# Recognition of a bacterial HPt domain-containing protein by a nanobody

A tyrosine on one of the target's helices was the landmark of this site, lying against aromatic side chains from the nanobody's CDR3 loop. The surrounding surface mixed leucine and isoleucine with acidic residues.

The target was a bacterial HPt domain-containing protein: MIMNLKDCYTKFGGDFDEVLGRLRREQTVQKFVYKFLDDKSFLLFEASMEDKNYEEALRAVHTLKGVCQNLSFTRLFKSSSLVTKALKENDWNKAVDMMPQLSKDYYETINAIEELNNSKEE

The starting nanobody had 118 residues: QVQLVESGGGMVQPGGSLRLSCAASGFIENFFSLSWVRRAPGKGPEWVSTIRQRTGTTNYADSVKGRFTISRDNAKNTLYLQMNSLKPEDTALYYCAAYQYGEPGYHWGQGTQVTVSS

Predicted complex (target, then binder):
């Protein structure tokens, strides 16, 4: 059971001290971490890859990468960065090969945040 | 394997309404979120709306806010999109998407066509 924001970051492989240093207040970090539950970039990335629309896929995963960098979601940042690079290099097969790891990192991030969010239920 | 099947699309005049349904073959309680995404001719995918399964919390794209309402019925394993005050720019193939706990990636339906024209 995830009971605080630091434990949440440990579970999904983020850097809580880094993001706290950047945003200053734990309440501010928590607000933006919960806002990530509304992220659409991964959904749009998957839709675009299904369409083989690699221009839109790159735009979507690059957005996801940027959000992860800002929130210090270090593990998801690394996997989204690898997919971003593969798409920039027009290496579509490599991008597809990296999707399972990206999906796993995204799922673990969302699940940890949702678990923390549920523990604050009335 | 969960399957999602959309229905309820059709042709409607501007200002009209449609209600889309997305029937799931499995338990929708296993999803974190249920979403609608649309693909207009010549455009990439556009997120429309999401409902969080556990809390019922809803979010909408600015372009549809106030006109569209997302909902679900857990007993029927069905997601809905009520579309009011439809505009020609809402013309698109509408897909439901679901994110399931413990599985990588989203589950997608095959889409239902909505056409808004005179």
């Amino acid at each position: 059971m995830i009971m605080n924001l630091k434990d949440c970051y440990t579970k999904f492989g983020g850097d809580f001290d880094e993001v706290l240093g950047r945003l200053r207040r734990e309440q501010t970090v928590q607000k933006f971490v919960y806002k990530f539950l509304d992220d659409k970039s991964f959904l749009l990335f998957e839709a675009s890859m299904e369409d083989k629309n690699y221009e839109e896929a790159l735009r979507a995963v690059h957005t996801l990468k940027g959000v992860c960098q800002n929130l210090s979601f270090t593990r998801l940042f690394k996997s989204s960065s690898l997919v971003t690079k593969a798409l920039k290099e027009n290496d579509w097969n490599k991008a597809v090969d990296m999707m399972p790891q990206l999906s796993k990192d995204y799922y673990e991030t969302i699940n940890a945040i949702e678990e923390l969010n549920n523990s604050k239920e009335e | 394997q969960v399957q999602l099947v959309e229905s309820g699309g059709g042709m409607v005049q501007p200002g009209g309404s449609l209600r889309l349904s997305c029937a799931a073959s499995g338990f929708i309680e296993n999803f974190f979120s249920l979403s609608w995404v649309r693909r207009a001719p010549g455009k990439g995918p556009e997120w429309v709306s999401t409902i969080r399964q556990r809390t019922g919390t809803t979010n909408y794209a600015d372009s549809v806010k106030g006109r569209f309402t997302i909902s679900r019925d857990n007993a029927k394993n069905t997601l809905y999109l009520q579309m009011n005050s439809l505009k020609p720019e809402d013309t698109a193939l509408y897909y439901c998407a679901a994110y399931q706990y413990g599985e990588p990636g989203y589950h997608w339906g095959q889409g239902t066509q909505v056409t808004v024209s005179s």

Numbering is sequential along each chain and follows no antibody scheme. At the start, binder Tyr99 and Tyr101 met that tyrosine, target Tyr107, while the binder's framework covered target Lys40, Leu43, Ala47 and Asp51.

All structures and changes in binding described here were computed, and none was measured. Each mutant was compared with the parent sequence, meaning the best design up to that point.

## 1. R52Y

Binder Arg52, in CDR2, lay against target Leu37 and hydrogen-bonded to its backbone. With tyrosine there, the modelled interface deteriorated sharply. The mutant could not be placed reliably on the target, perhaps because a rigid, neutral ring cannot mimic a long cationic side chain.

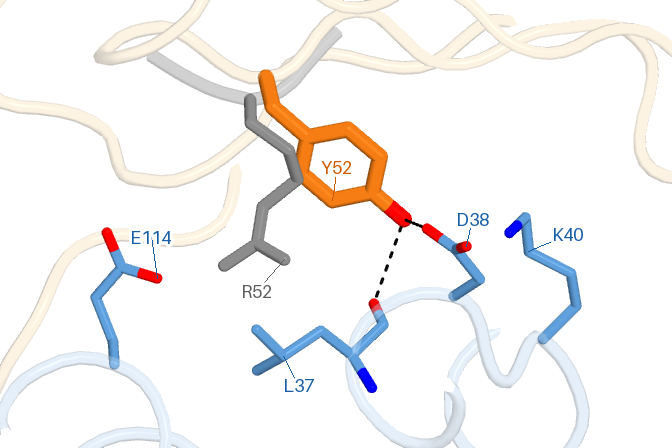
R52Y, with the old side chain in gray, the new one in orange, and target Leu37, Asp38, Lys40 and Glu114 in blue. Here and below, any dashes link polar atoms that lie close in one sampled model; the text follows the consensus of the predictions, so the two can differ.

## 2. F32E

In CDR1, binder Phe32 rested on target Ile110 and Glu114. Glutamate was predicted to weaken binding greatly. No dependable binding geometry emerged, plausibly because the substitution removed a nonpolar ring and brought like charges together.

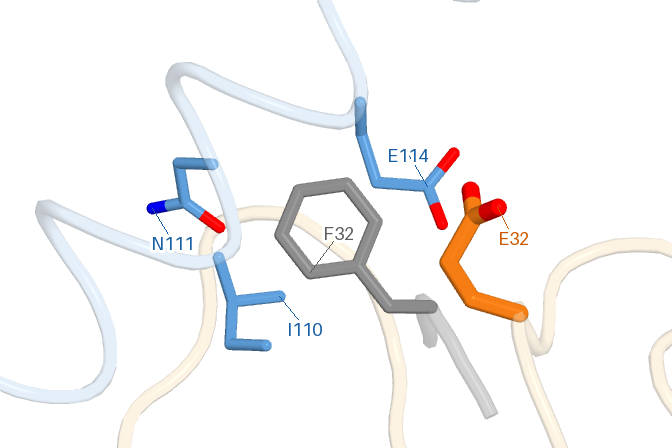
F32E beside target Ile110, Asn111 and Glu114.

## 3. P104E

Binder Pro104, in CDR3, only grazed target Ser103 and Lys104. The glutamate mutant was a far poorer predicted binder. Its new side chain brushed target Pro100, Lys104 and Tyr107, and neighbouring contacts shifted: binder Tyr99, for example, left target Tyr106 and hydrogen-bonded to target Asn111. Proline's restricted backbone may have been holding the loop in shape.

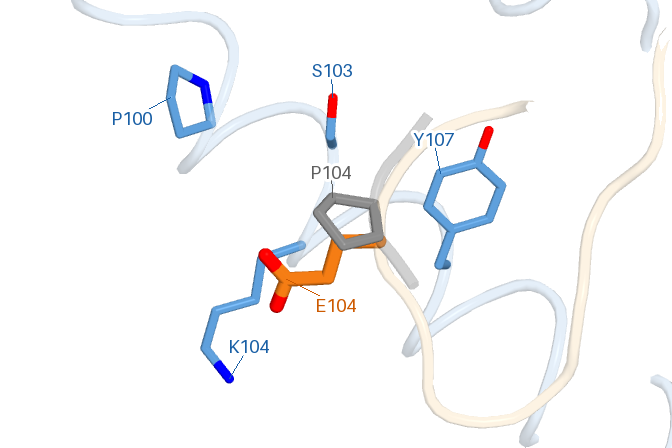
P104E with target Pro100, Ser103, Lys104 and Tyr107.

## 4. Q53L

Binder Gln53, in CDR2, had no persistent contact with the target. Leucine improved the modelled interface, and Q53L entered the parent sequence.

Leucine made no lasting contact either. Elsewhere, binder Trp47 gained packing against target Leu44, and binder Tyr101 packed against and hydrogen-bonded to target Glu114, while binder Arg52 and Tyr99 lost hydrogen bonds to the target backbone. The benefit was probably indirect, perhaps arising from how the loops settled.

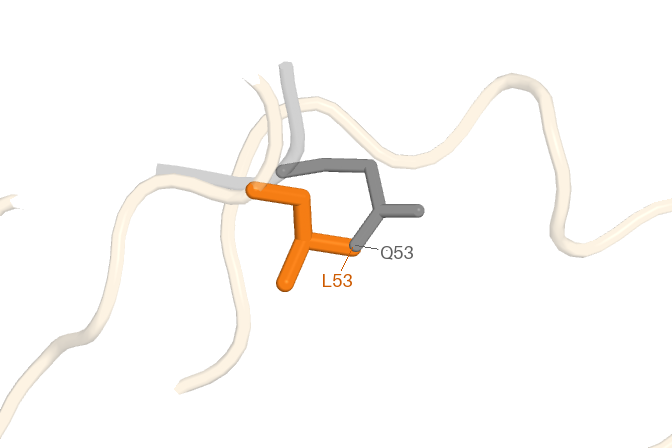
Q53L, with no target residue near enough to be drawn.

## 5. R54Y

Binder Arg54, also in CDR2, leaned on target Asn118. Substitution by tyrosine was expected to reduce affinity severely. The complex had no trustworthy arrangement, so the cause was uncertain, although a bulky ring may have been hard to accommodate here.

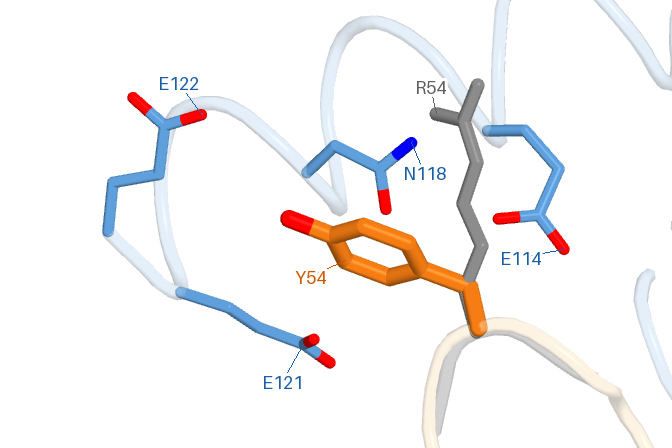
R54Y near target Glu114, Asn118, Glu121 and Glu122.

## 6. R54S

The same arginine, with its contact to target Asn118, was next replaced by serine. Predicted binding was essentially unchanged, and the parent sequence kept Arg54. Serine hydrogen-bonded to target Glu114. A small polar residue thus seemed sufficient, which suggested that tyrosine's difficulty lay more in its shape than in the missing charge.

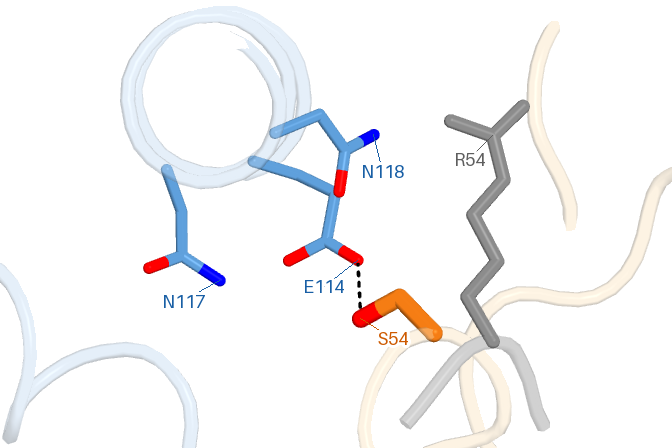
R54S with target Glu114, Asn117 and Asn118.

## 7. R52K

In the parent sequence, binder Arg52 now touched target Leu37 and formed a salt bridge with target Asp38. Lysine gave a much poorer predicted binder, with no well-defined position on the target. Positive charge alone was apparently insufficient, and the reach or flat guanidinium group of arginine may have mattered.

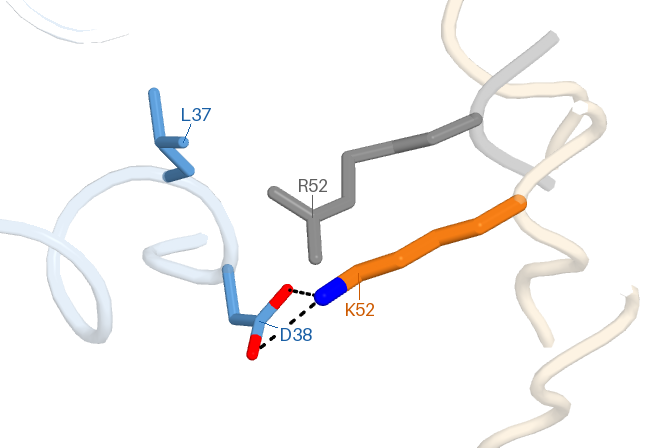
R52K beside target Leu37 and Asp38.

## 8. F32H

Histidine replaced binder Phe32, which at this stage contacted target Leu37 and Glu114. The modelled interface deteriorated markedly. Histidine nevertheless lay against target Ile110 and Glu114 and hydrogen-bonded to the latter. That bond probably could not compensate for losing a larger, more hydrophobic ring.

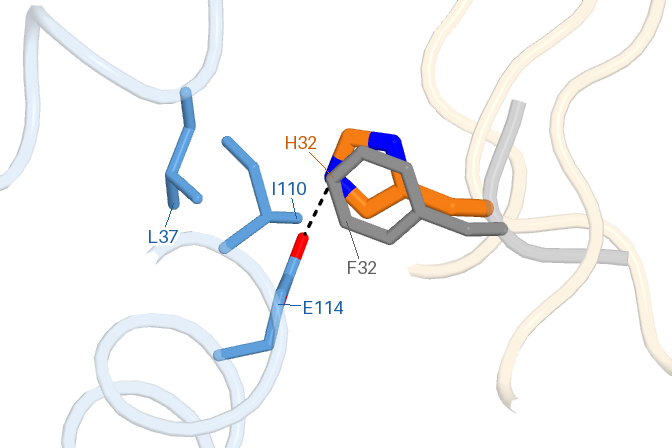
F32H with target Leu37, Ile110 and Glu114.

## 9. Q100I

Binder Gln100, in CDR3, did not engage the target consistently. Isoleucine was predicted to strengthen binding and was carried forward alongside Q53L. It likewise found no regular partner, so the contacts did not explain the gain. One possibility was that its β-branched side chain restrained the loop.

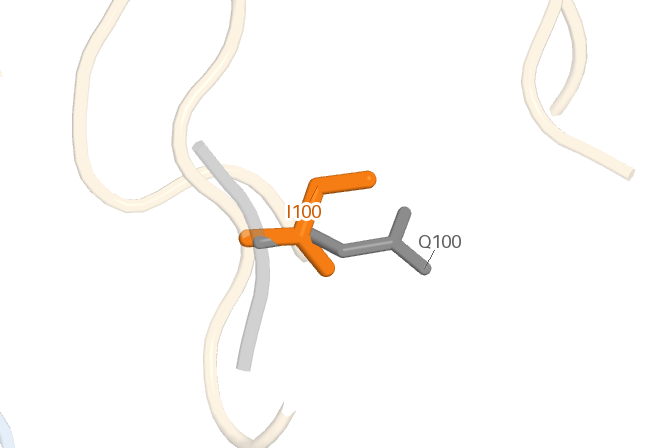
Q100I, with no target residue within drawing distance.

## 10. E103Y

Binder Glu103, in CDR3, made only glancing contact with target Tyr107. The tyrosine mutant was a better predicted binder and became the parent sequence.

The new ring also just skimmed target Tyr107. However, the backbone of binder Gly102 gained a hydrogen bond to that residue, and binder Trp108 gained one to target Glu46, while binder Tyr101 lost its bond to target Glu114. The substitution may have reseated CDR3, or helped by removing negative charge near a largely acidic surface.

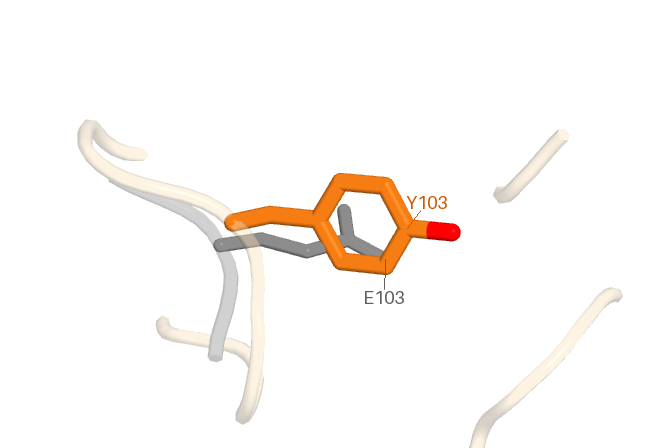
E103Y, with no target residue close enough to appear.

## 11. Y99Q

Binder Tyr99 nestled against target Tyr106, Tyr107 and Ile110, and again hydrogen-bonded to the backbone of target Tyr107. A large reduction in affinity was expected with glutamine. It hydrogen-bonded to target Tyr106 but packed only against target Tyr107. Binder Pro104 also lost its packing with target Lys104, and binder Trp108 its bond to target Glu46. A polar amide seemed a poor match for this hydrophobic patch.

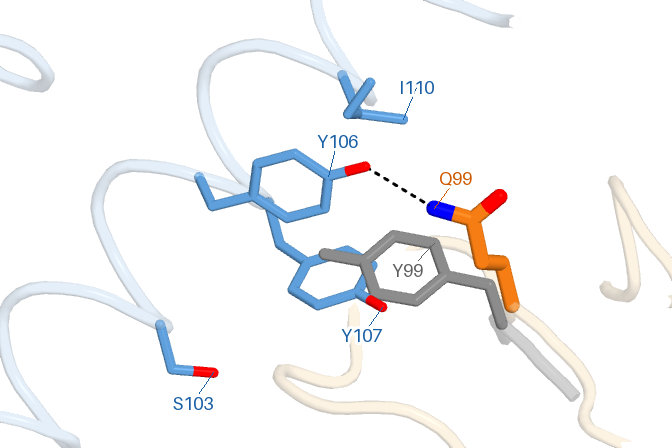
Y99Q among target Ser103, Tyr106, Tyr107 and Ile110.

## 12. P104G

By now, binder Pro104 sat against target Ser103, Lys104 and Tyr107. Glycine was predicted to weaken binding substantially. It kept only a faint contact with target Tyr107, and the bond between binder Trp108 and target Glu46 disappeared. Removing the ring probably cost both packing surface and loop rigidity.

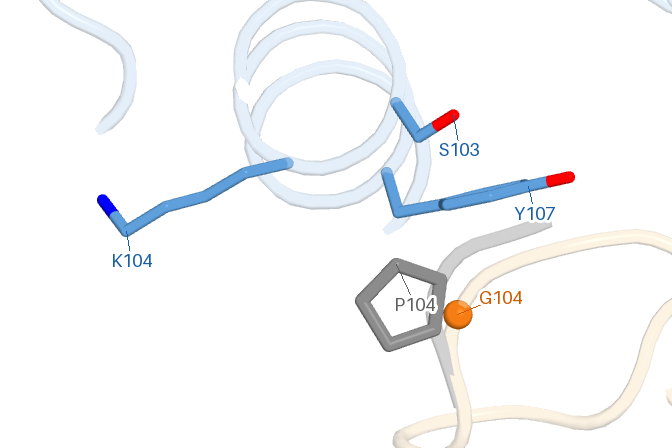
P104G facing target Ser103, Lys104 and Tyr107.

## 13. P104F

Phenylalanine took the place of the same proline, against target Ser103, Lys104 and Tyr107. The modelled interface deteriorated greatly. The aromatic ring reached target Lys104 and Tyr107, but binder Trp108 again lost its bond to target Glu46. Since charged, minimal and aromatic replacements all fared badly, proline's particular geometry was the likely requirement.

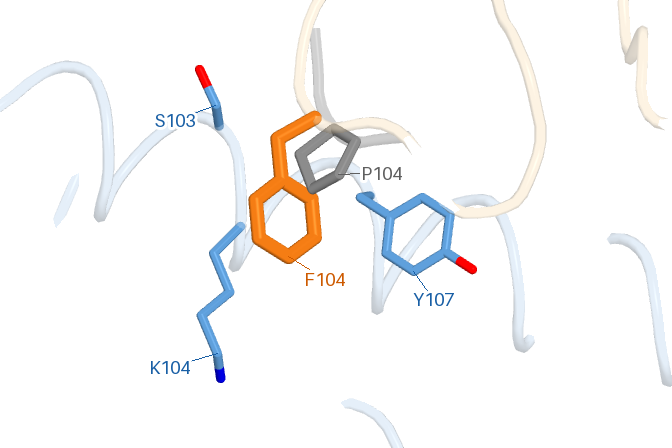
P104F with target Ser103, Lys104 and Tyr107.

## 14. Y99M

Methionine replaced binder Tyr99 on the patch formed by target Tyr106, Tyr107 and Ile110. Expected affinity stayed about level, and the substitution was not retained. Methionine packed only against target Tyr106. Set beside the glutamine mutant, this suggested that hydrophobic character counted for more here than aromaticity or hydrogen bonding.

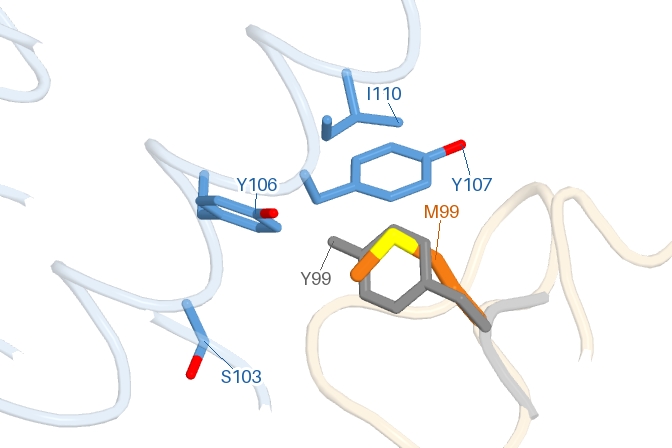
Y99M among target Ser103, Tyr106, Tyr107 and Ile110.

## 15. Y106F

The binder's own Tyr106, in CDR3, covered target Phe42, Leu43 and Glu46, and its backbone hydrogen-bonded to that glutamate. Phenylalanine left the modelled interface neither better nor worse, so tyrosine stayed. All of these contacts persisted, implying that the hydroxyl group contributed little.

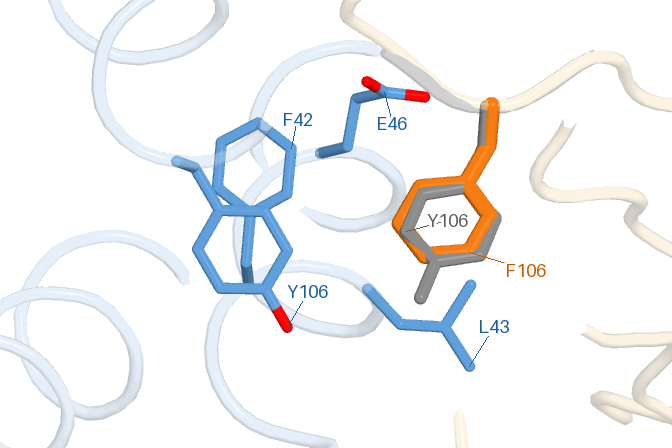
Binder substitution Y106F with target Phe42, Leu43, Glu46 and Tyr106.

## 16. R52N

Binder Arg52, still resting on target Leu37, was changed to asparagine. This mutant was a far poorer predicted binder, and its placement on the target was unresolved. Like tyrosine and lysine, asparagine presumably lacked arginine's combination of length, charge and hydrogen-bonding geometry.

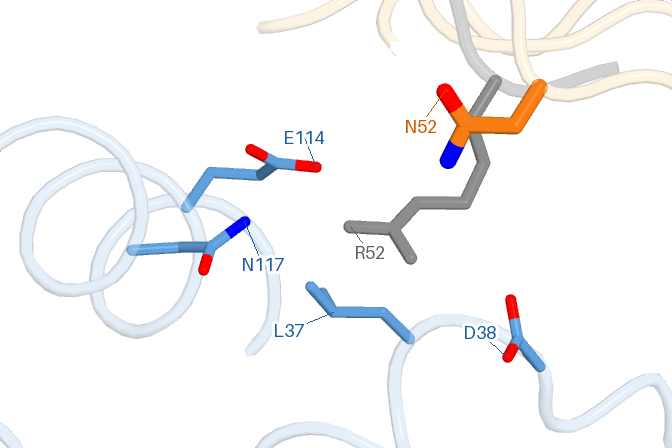
R52N near target Leu37, Asp38, Glu114 and Asn117.

## The best design and the preferences of the site

The best design carried Q53L, Q100I and E103Y. Its interface was modelled with confidence, and it was a far better predicted binder than the starting nanobody.

Its sequence was: QVQLVESGGGMVQPGGSLRLSCAASGFIENFFSLSWVRRAPGKGPEWVSTIRLRTGTTNYADSVKGRFTISRDNAKNTLYLQMNSLKPEDTALYYCAAYIYGYPGYHWGQGTQVTVSS

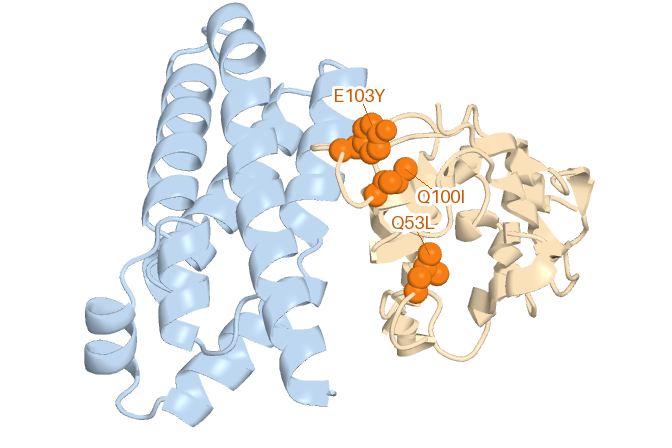
The whole final complex, with the target in pale blue, the binder in pale orange and the side chains that differ from the start as orange spheres.

The predictions favored a binder with arginine at position 52, beside target Leu37 and Asp38, and phenylalanine at 32, over target Ile110 and Glu114. Around target Tyr107, they favored proline at binder position 104 and a sizeable hydrophobic residue, tyrosine or methionine, at 99. Either tyrosine or phenylalanine served at binder position 106, and either arginine or serine at 54. Binder framework residues Val37, Arg39, Pro45, Trp47 and Trp108 also lined the interface, as did Asn59 in CDR2, but none was varied.

At binder positions 53, 100 and 103, which had little or no direct contact, the predictions preferred leucine, isoleucine and tyrosine to the more polar originals. They disfavored every replacement tried for binder Arg52 and Pro104, as well as glutamate or histidine at 32, tyrosine at 54 and glutamine at 99. At positions 32 and 99, a new hydrogen bond was a poor predicted exchange for hydrophobic character.